Mutating a minibinder against a DNA polymerase beta domain protein region

The target is a DNA polymerase beta domain protein region from Fusobacteriaceae.

Target sequence: MTLETFKNILIAENIFEKYKIDKIGIFGSTARGEDGKDIDVLVEDTDYKKWINLKKEFEEKTNISLDIMIEKYANPIVLMRAKKEIVYVTKYS

Starting binder sequence: SSLIEQLKKYMSESSVERVISKFREFAKDGGGEVDEEELEFALENVPYMVDLKEFLSPKSREILRALFRELQ

Predicted starting complex, target first:
Amino acid sequence: MTLETFKNILIAENIFEKYKIDKIGIFGSTARGEDGKDIDVLVEDTDYKKWINLKKEFEEKTNISLDIMIEKYANPIVLMRAKKEIVYVTKYS
Amino acid sequence: SSLIEQLKKYMSESSVERVISKFREFAKDGGGEVDEEELEFALENVPYMVDLKEFLSPKSREILRALFRELQ
């Protein structure tokens, strides 16, 4: 799945409003323009029950793995590497 | 515990300590104890908690699952 397709699905399924998400950071192969079977995303909210529900809904609908990194629990070096290639998406962008 | 010694075959002692610390934060933020679904999500986050350039081996994941259950 490409970054553009991922964003279009998030908008079409009203994900930003449904899960009260201001932005999602895309990193890894999808951020580098690859078309793969997993998507790495960075999120800030520590209410991880909503991330579990988002992951389930997205994976059920698309059969694409959504791998969610929560900033608070991330290793600082891993986070710094992700942020170098990160692409933020919002309901407006 | 014996699970910690088993994990040291696959990751450094400092990485094991970091994973334990981050899991405790994760459990606290969720209200104390995690259910099975939350435990699996925590396991998926382990590569991000430690600078692992590779996916967790099935054996490492199995040992970590047992360790997280023991920590609760």

All structures and binding outcomes here are computed, and none is measured.

Round 1 mutates the binder from D to E at position 29 and E to L at position 37. The change is predicted to hurt binding badly. D29, in helix 2, forms a salt bridge with target K72 and a hydrogen bond to target Y73, while E37, in helix 3, lies against target I52 and pairs with K56. The mutant has no reliable pose, so the cause is unclear.

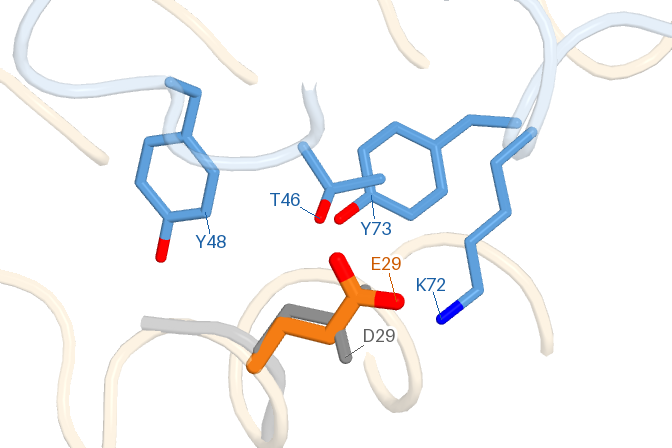
D to E at position 29, overlaid on the earlier pose near target K72 and Y73, with the old side chain gray, the new orange and target residues blue. Each close-up shows one of several predicted models, with close polar atoms joined by dashes; only those that persist from model to model count as bonds in the text.

Round 2 tries F to Y at position 41 and E to A at position 44. The pair sharply decreases predicted affinity. In helix 3, F41 sits among target Y48, I52, K55, I68 and I70, and E44 pairs with K55. The mutant cannot be placed with confidence; burying a hydroxyl in this largely hydrophobic patch or losing the salt bridge could be responsible.

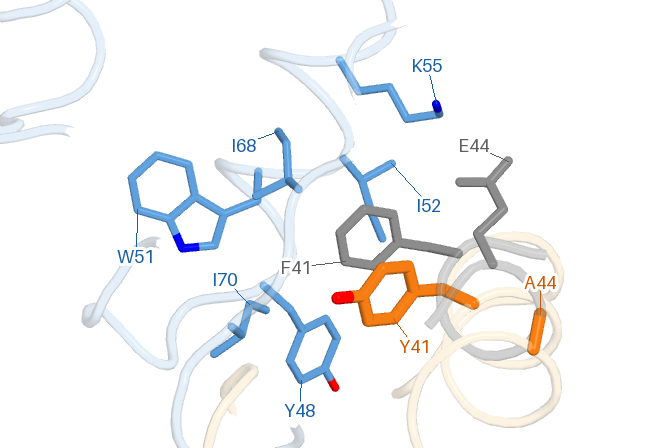
F to Y at position 41 and E to A at position 44, with target Y48, I52, K55, I68 and I70.

Round 3 changes F to Y at position 26 and M to Q at position 49. These likely make a much looser binder. Y26 keeps the old ring's contacts with target Y48 and Y73. Q49 gives up methionine's contact with Y73 for a backbone hydrogen bond to target N75, and the binder's own Y48 loses its hold on target F27, I68 and N75. The disruption seems centered on the end of helix 3.

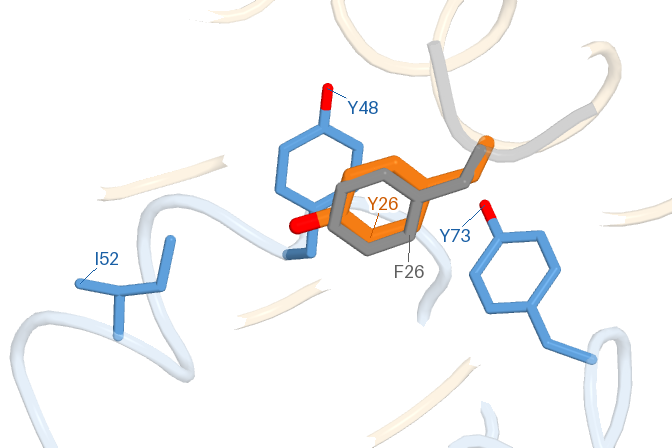
F to Y at position 26, with target Y48, I52 and Y73.

Round 4 brings K to L at position 22 and Y to D at position 48. With both, the complex is expected to be far less stable. K22 rests against target Y73. Binder Y48 contacts target F27, I68 and M69 and hydrogen bonds to D40 and the N75 backbone. No dependable pose emerges, but aspartate would remove the ring and put a negative charge near D40.

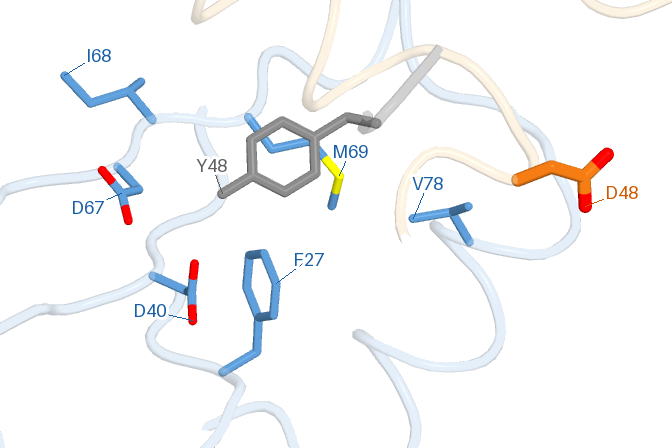
Y to D at position 48, overlaid on the earlier pose near target F27, D40, I68 and M69.

Round 5 mutates R to N at position 18 and L to P at position 52. The change is predicted to help binding. R18 only grazes target N75 and P76, and N18 makes no lasting contact. In the loop after helix 3, P52 reaches target V78 where leucine held nothing, and proline may also stiffen the loop. Binder F41 gains target W51, though binder D51 releases V78 and R81. Both mutations enter the running best.

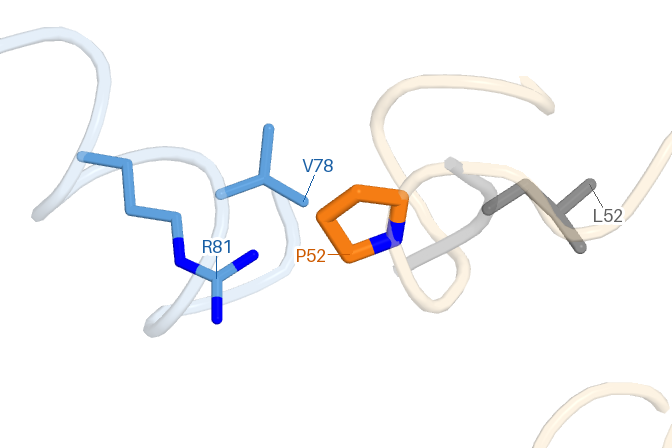
L to P at position 52, with target V78 and R81.

Round 6 tries D to L at position 29 and V to I at position 50. Computed affinity falls steeply. L29 lies against target T46 and Y48 but cannot reproduce aspartate's polar bonds to K72 and Y73. Loop residue 50 skims target N75 and V78 either way, so position 29 is the likelier cause.

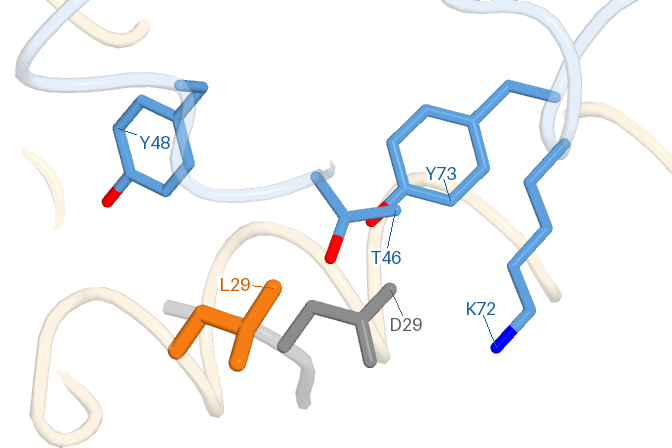
D to L at position 29, with target T46, Y48, K72 and Y73.

Round 7 changes G to V at position 30 and Y to H at position 48. The result is likely a far looser binder than the running best. The pose is too uncertain to read. Valine may crowd target Y48, to which the G30 backbone hydrogen bonds, and histidine may be too short to reach target D40 as tyrosine does.

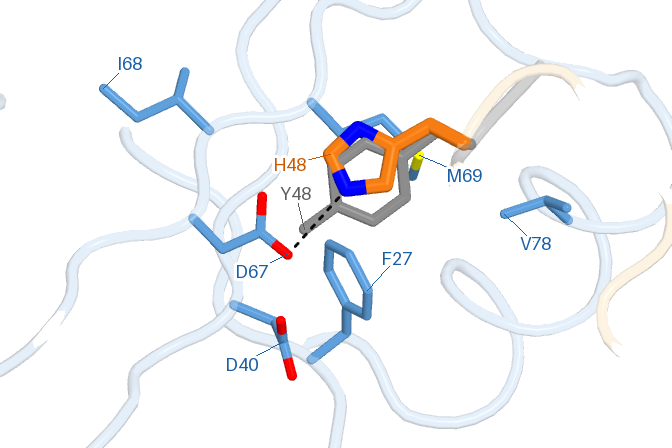
Y to H at position 48, with target F27, D40, I68 and M69.

Round 8 brings E to R at position 25 and E to L at position 37. The modelled complex becomes less stable. R25 settles against target Y73, where glutamate made only glancing contact, and L37 keeps target I52 but loses the K56 salt bridge. Binder D29 also loses its bridge to target K72, perhaps because the nearby arginine competes for its charge.

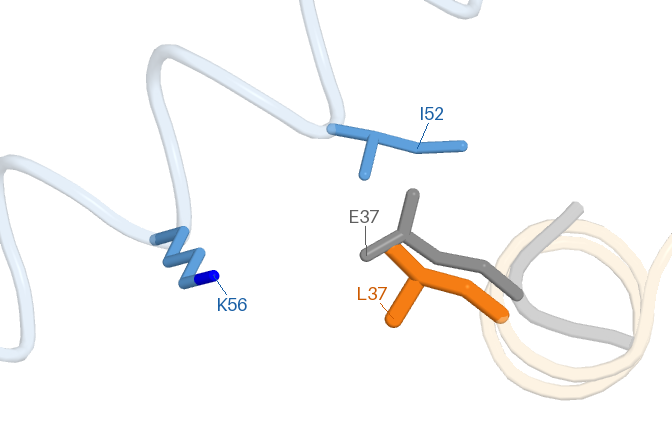
E to L at position 37, with target I52 and K56.

Round 9 mutates E to Q at position 38 and K to G at position 53. Predicted binding improves. Q38 stays against target Y48 but drops I52 and the K49 salt bridge, while loop position 53 has no lasting contact before or after. Binder Y48 gains contact with target D67, including a hydrogen bond to its backbone. These shifts do not clearly explain the gain. Both mutations are kept.

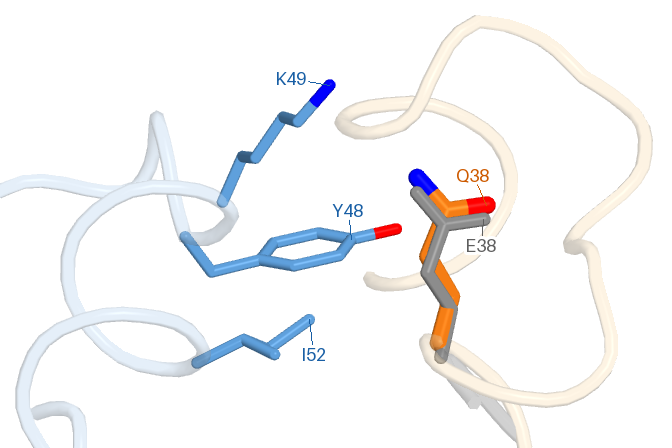
E to Q at position 38, with target Y48, K49 and I52.

Round 10 tries E to A at position 37 and E to D at position 44. Predicted affinity is essentially unaltered. The shorter side chains largely withdraw from target I52 and K55, and the K56 salt bridge disappears, suggesting these contacts contribute little. The running best stands.

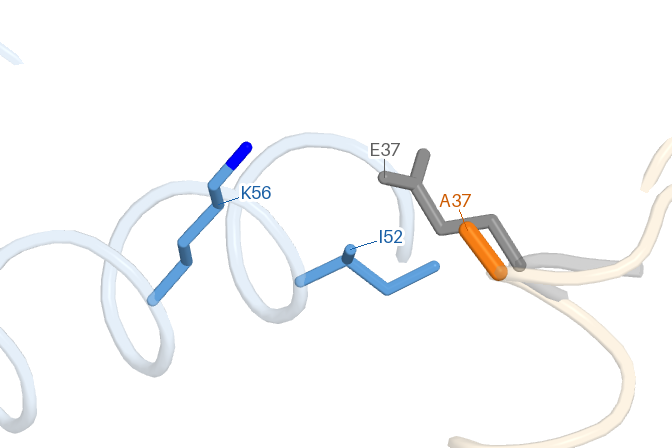
E to A at position 37, with target I52 and K56.

Round 11 changes N back to R at position 18 and N to Q at position 45. Together they likely make a tighter binder. R18 rests against target N75, which asparagine only brushed. Q45, in helix 3, preserves hydrogen bonds to the backbone of target strand residues I68 and I70, and its extra length adds nonpolar contact with I70. Either could account for the gain, and both join the running best.

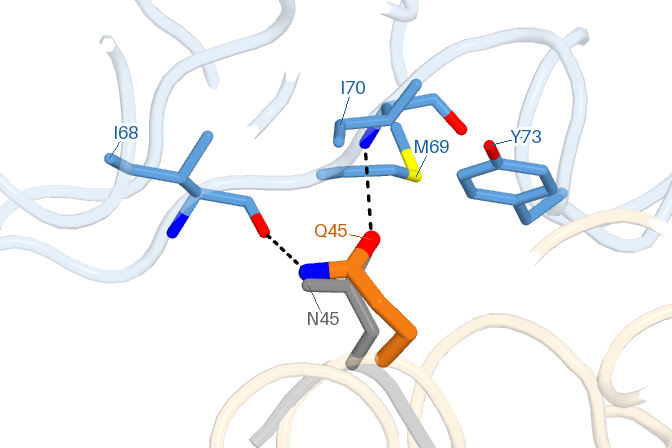
N to Q at position 45, with target I68, M69, I70 and Y73.

Round 12 brings K to Q at position 22 and E to T at position 37. The complex should be about as stable as before. Like lysine, Q22 hydrogen bonds to the target K72 backbone and lies along Y73. T37 retains target I52 without the K56 salt bridge, which again looks dispensable. Neither mutation is kept.

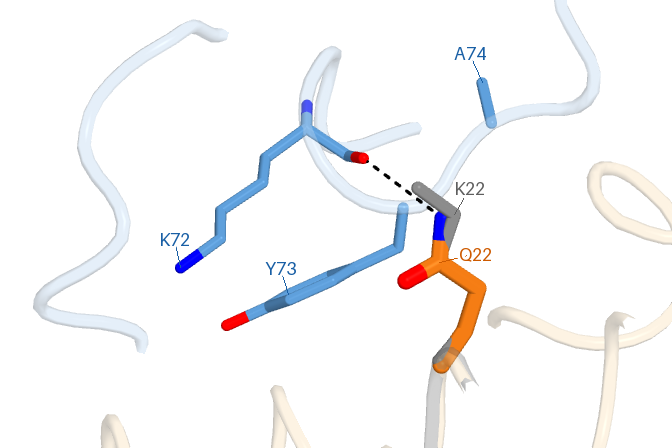
K to Q at position 22, with target K72, Y73 and A74.

Round 13 mutates F to G at position 26 and E to S at position 44. The change is predicted to hurt binding. Without its ring, position 26 scarcely reaches target Y48 and Y73, and binder G30 and Y48 lose their hydrogen bonds to target Y48 and D40, respectively. E44 was only brushing target K55, so the missing ring probably matters more.

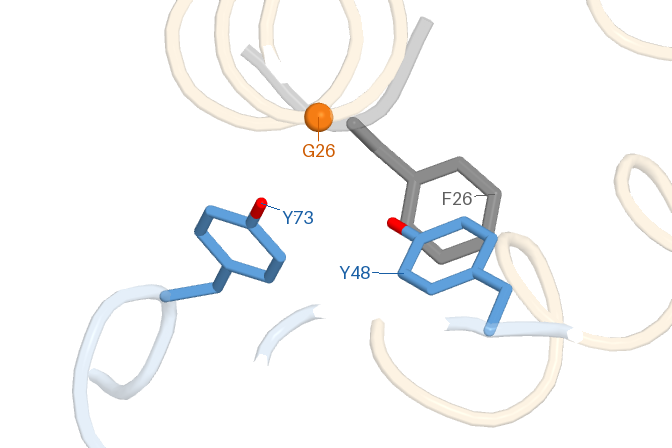
F to G at position 26, with target Y48 and Y73.

Round 14 tries D to Q at position 29 and F to V at position 41. The pair decreases computed affinity. Q29 keeps the target Y73 hydrogen bond and adds one to the T46 backbone, but loses the K72 salt bridge. V41 holds target Y48 and I52, yet appears too small to reach W51, I68 and I70. Either loss could explain the drop.

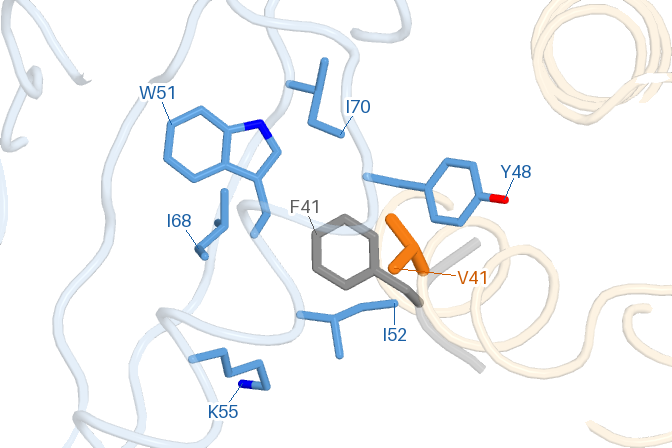
F to V at position 41, with target Y48, W51, I52, I68 and I70.

Round 15 changes R to N at position 18 and Q to Y at position 38. This likely gives a much looser binder. N18 retreats from target N75. Y38 still contacts target Y48, but binder F26 and G30 lose their backbone hydrogen bonds to that residue. Since earlier running bests carried N18, crowding by the new ring is the stronger suspect.

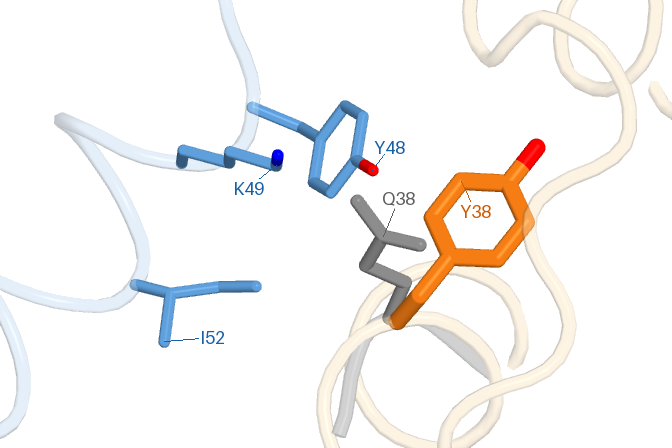
Q to Y at position 38, with target Y48, K49 and I52.

Round 16 brings F to Y at position 26 and D to Y at position 29. The complex is predicted to be far less stable. Y29 trades the bonds to target K72 and Y73 for contact with D47 and Y48. Y26 keeps its ring contacts, but the backbone hydrogen bonds from binder positions 26 and 30 to target Y48 vanish, possibly displaced by Y29.

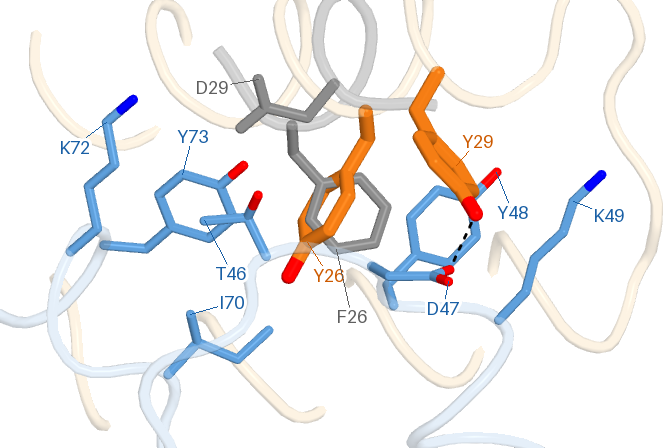
F to Y at position 26 and D to Y at position 29, with target D47, Y48, K72 and Y73.

Round 17 mutates E to K at position 25 and F to Y at position 26. The change is roughly neutral for predicted binding and is not kept. K25 forfeits glutamate's salt bridge to target K72, while Y26 preserves phenylalanine's contacts with target Y48 and Y73. This suggests that the losses in rounds 3 and 16 owe more to Q49 and Y29 than to Y26.

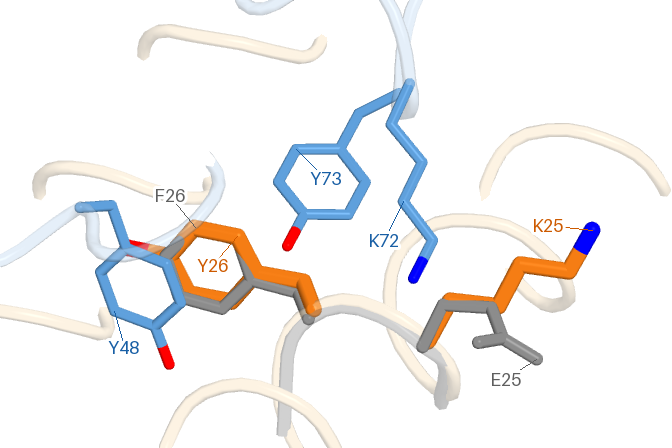
E to K at position 25 and F to Y at position 26, with target Y48, K72 and Y73.

Round 18 tries D to V at position 29 and E to S at position 37. Modelled affinity decreases greatly. V29 leans on target Y48 and abandons K72 and Y73, and binder K22, G30 and Y48 lose hydrogen bonds. S37 hardly reaches target I52, but alanine was tolerated there, which points to position 29.

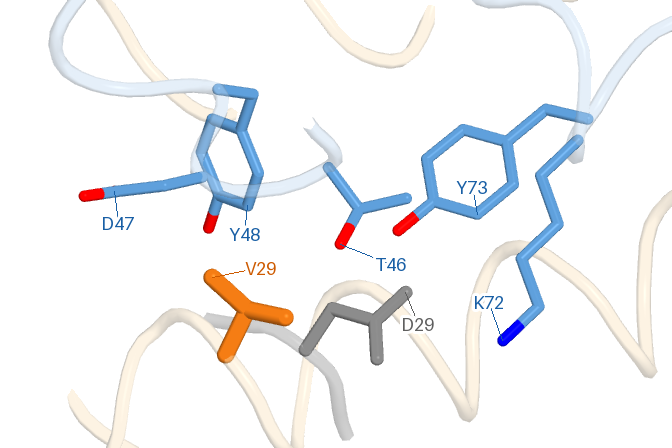
D to V at position 29, with target T46, Y48, K72 and Y73.

The best design overall comes from round 11, with a confidently modelled interface and far better predicted binding than the start. It carries E to Q at position 38, N to Q at position 45, L to P at position 52 and K to G at position 53.

Final binder sequence: SSLIEQLKKYMSESSVERVISKFREFAKDGGGEVDEEQLEFALEQVPYMVDPGEFLSPKSREILRALFRELQ

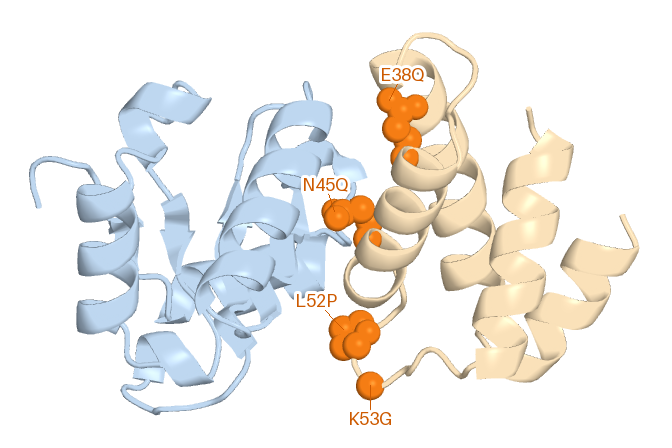
The final complex, with the target pale blue, the binder pale orange and side chains that differ from the start as orange spheres.

Because mutations came in pairs, preferences at single positions remain inferences. In binder helix 2, the predictions favor an aromatic ring at 26 against target Y48 and Y73, aspartate at 29 for K72 and Y73, and glycine at 30 beside Y48. In helix 3, they favor phenylalanine at 41 for the target's hydrophobic patch, glutamine at 45 for the I68 and I70 backbone, tyrosine at 48 for D40 and M69, and methionine at 49 for Y73. R18, Q38, P52 and G53 accompany gains, with binder P52 finally resting against target I77 and R81.

Binder positions 22, 25, 37 and 44 accept some substitutions, and salt bridges to target K49, K55 and K56 appear optional. The predictions argue against replacing binder D29 or Y48, shrinking the rings at 26 or 41, and adding bulk at 30 or 38 beside target Y48.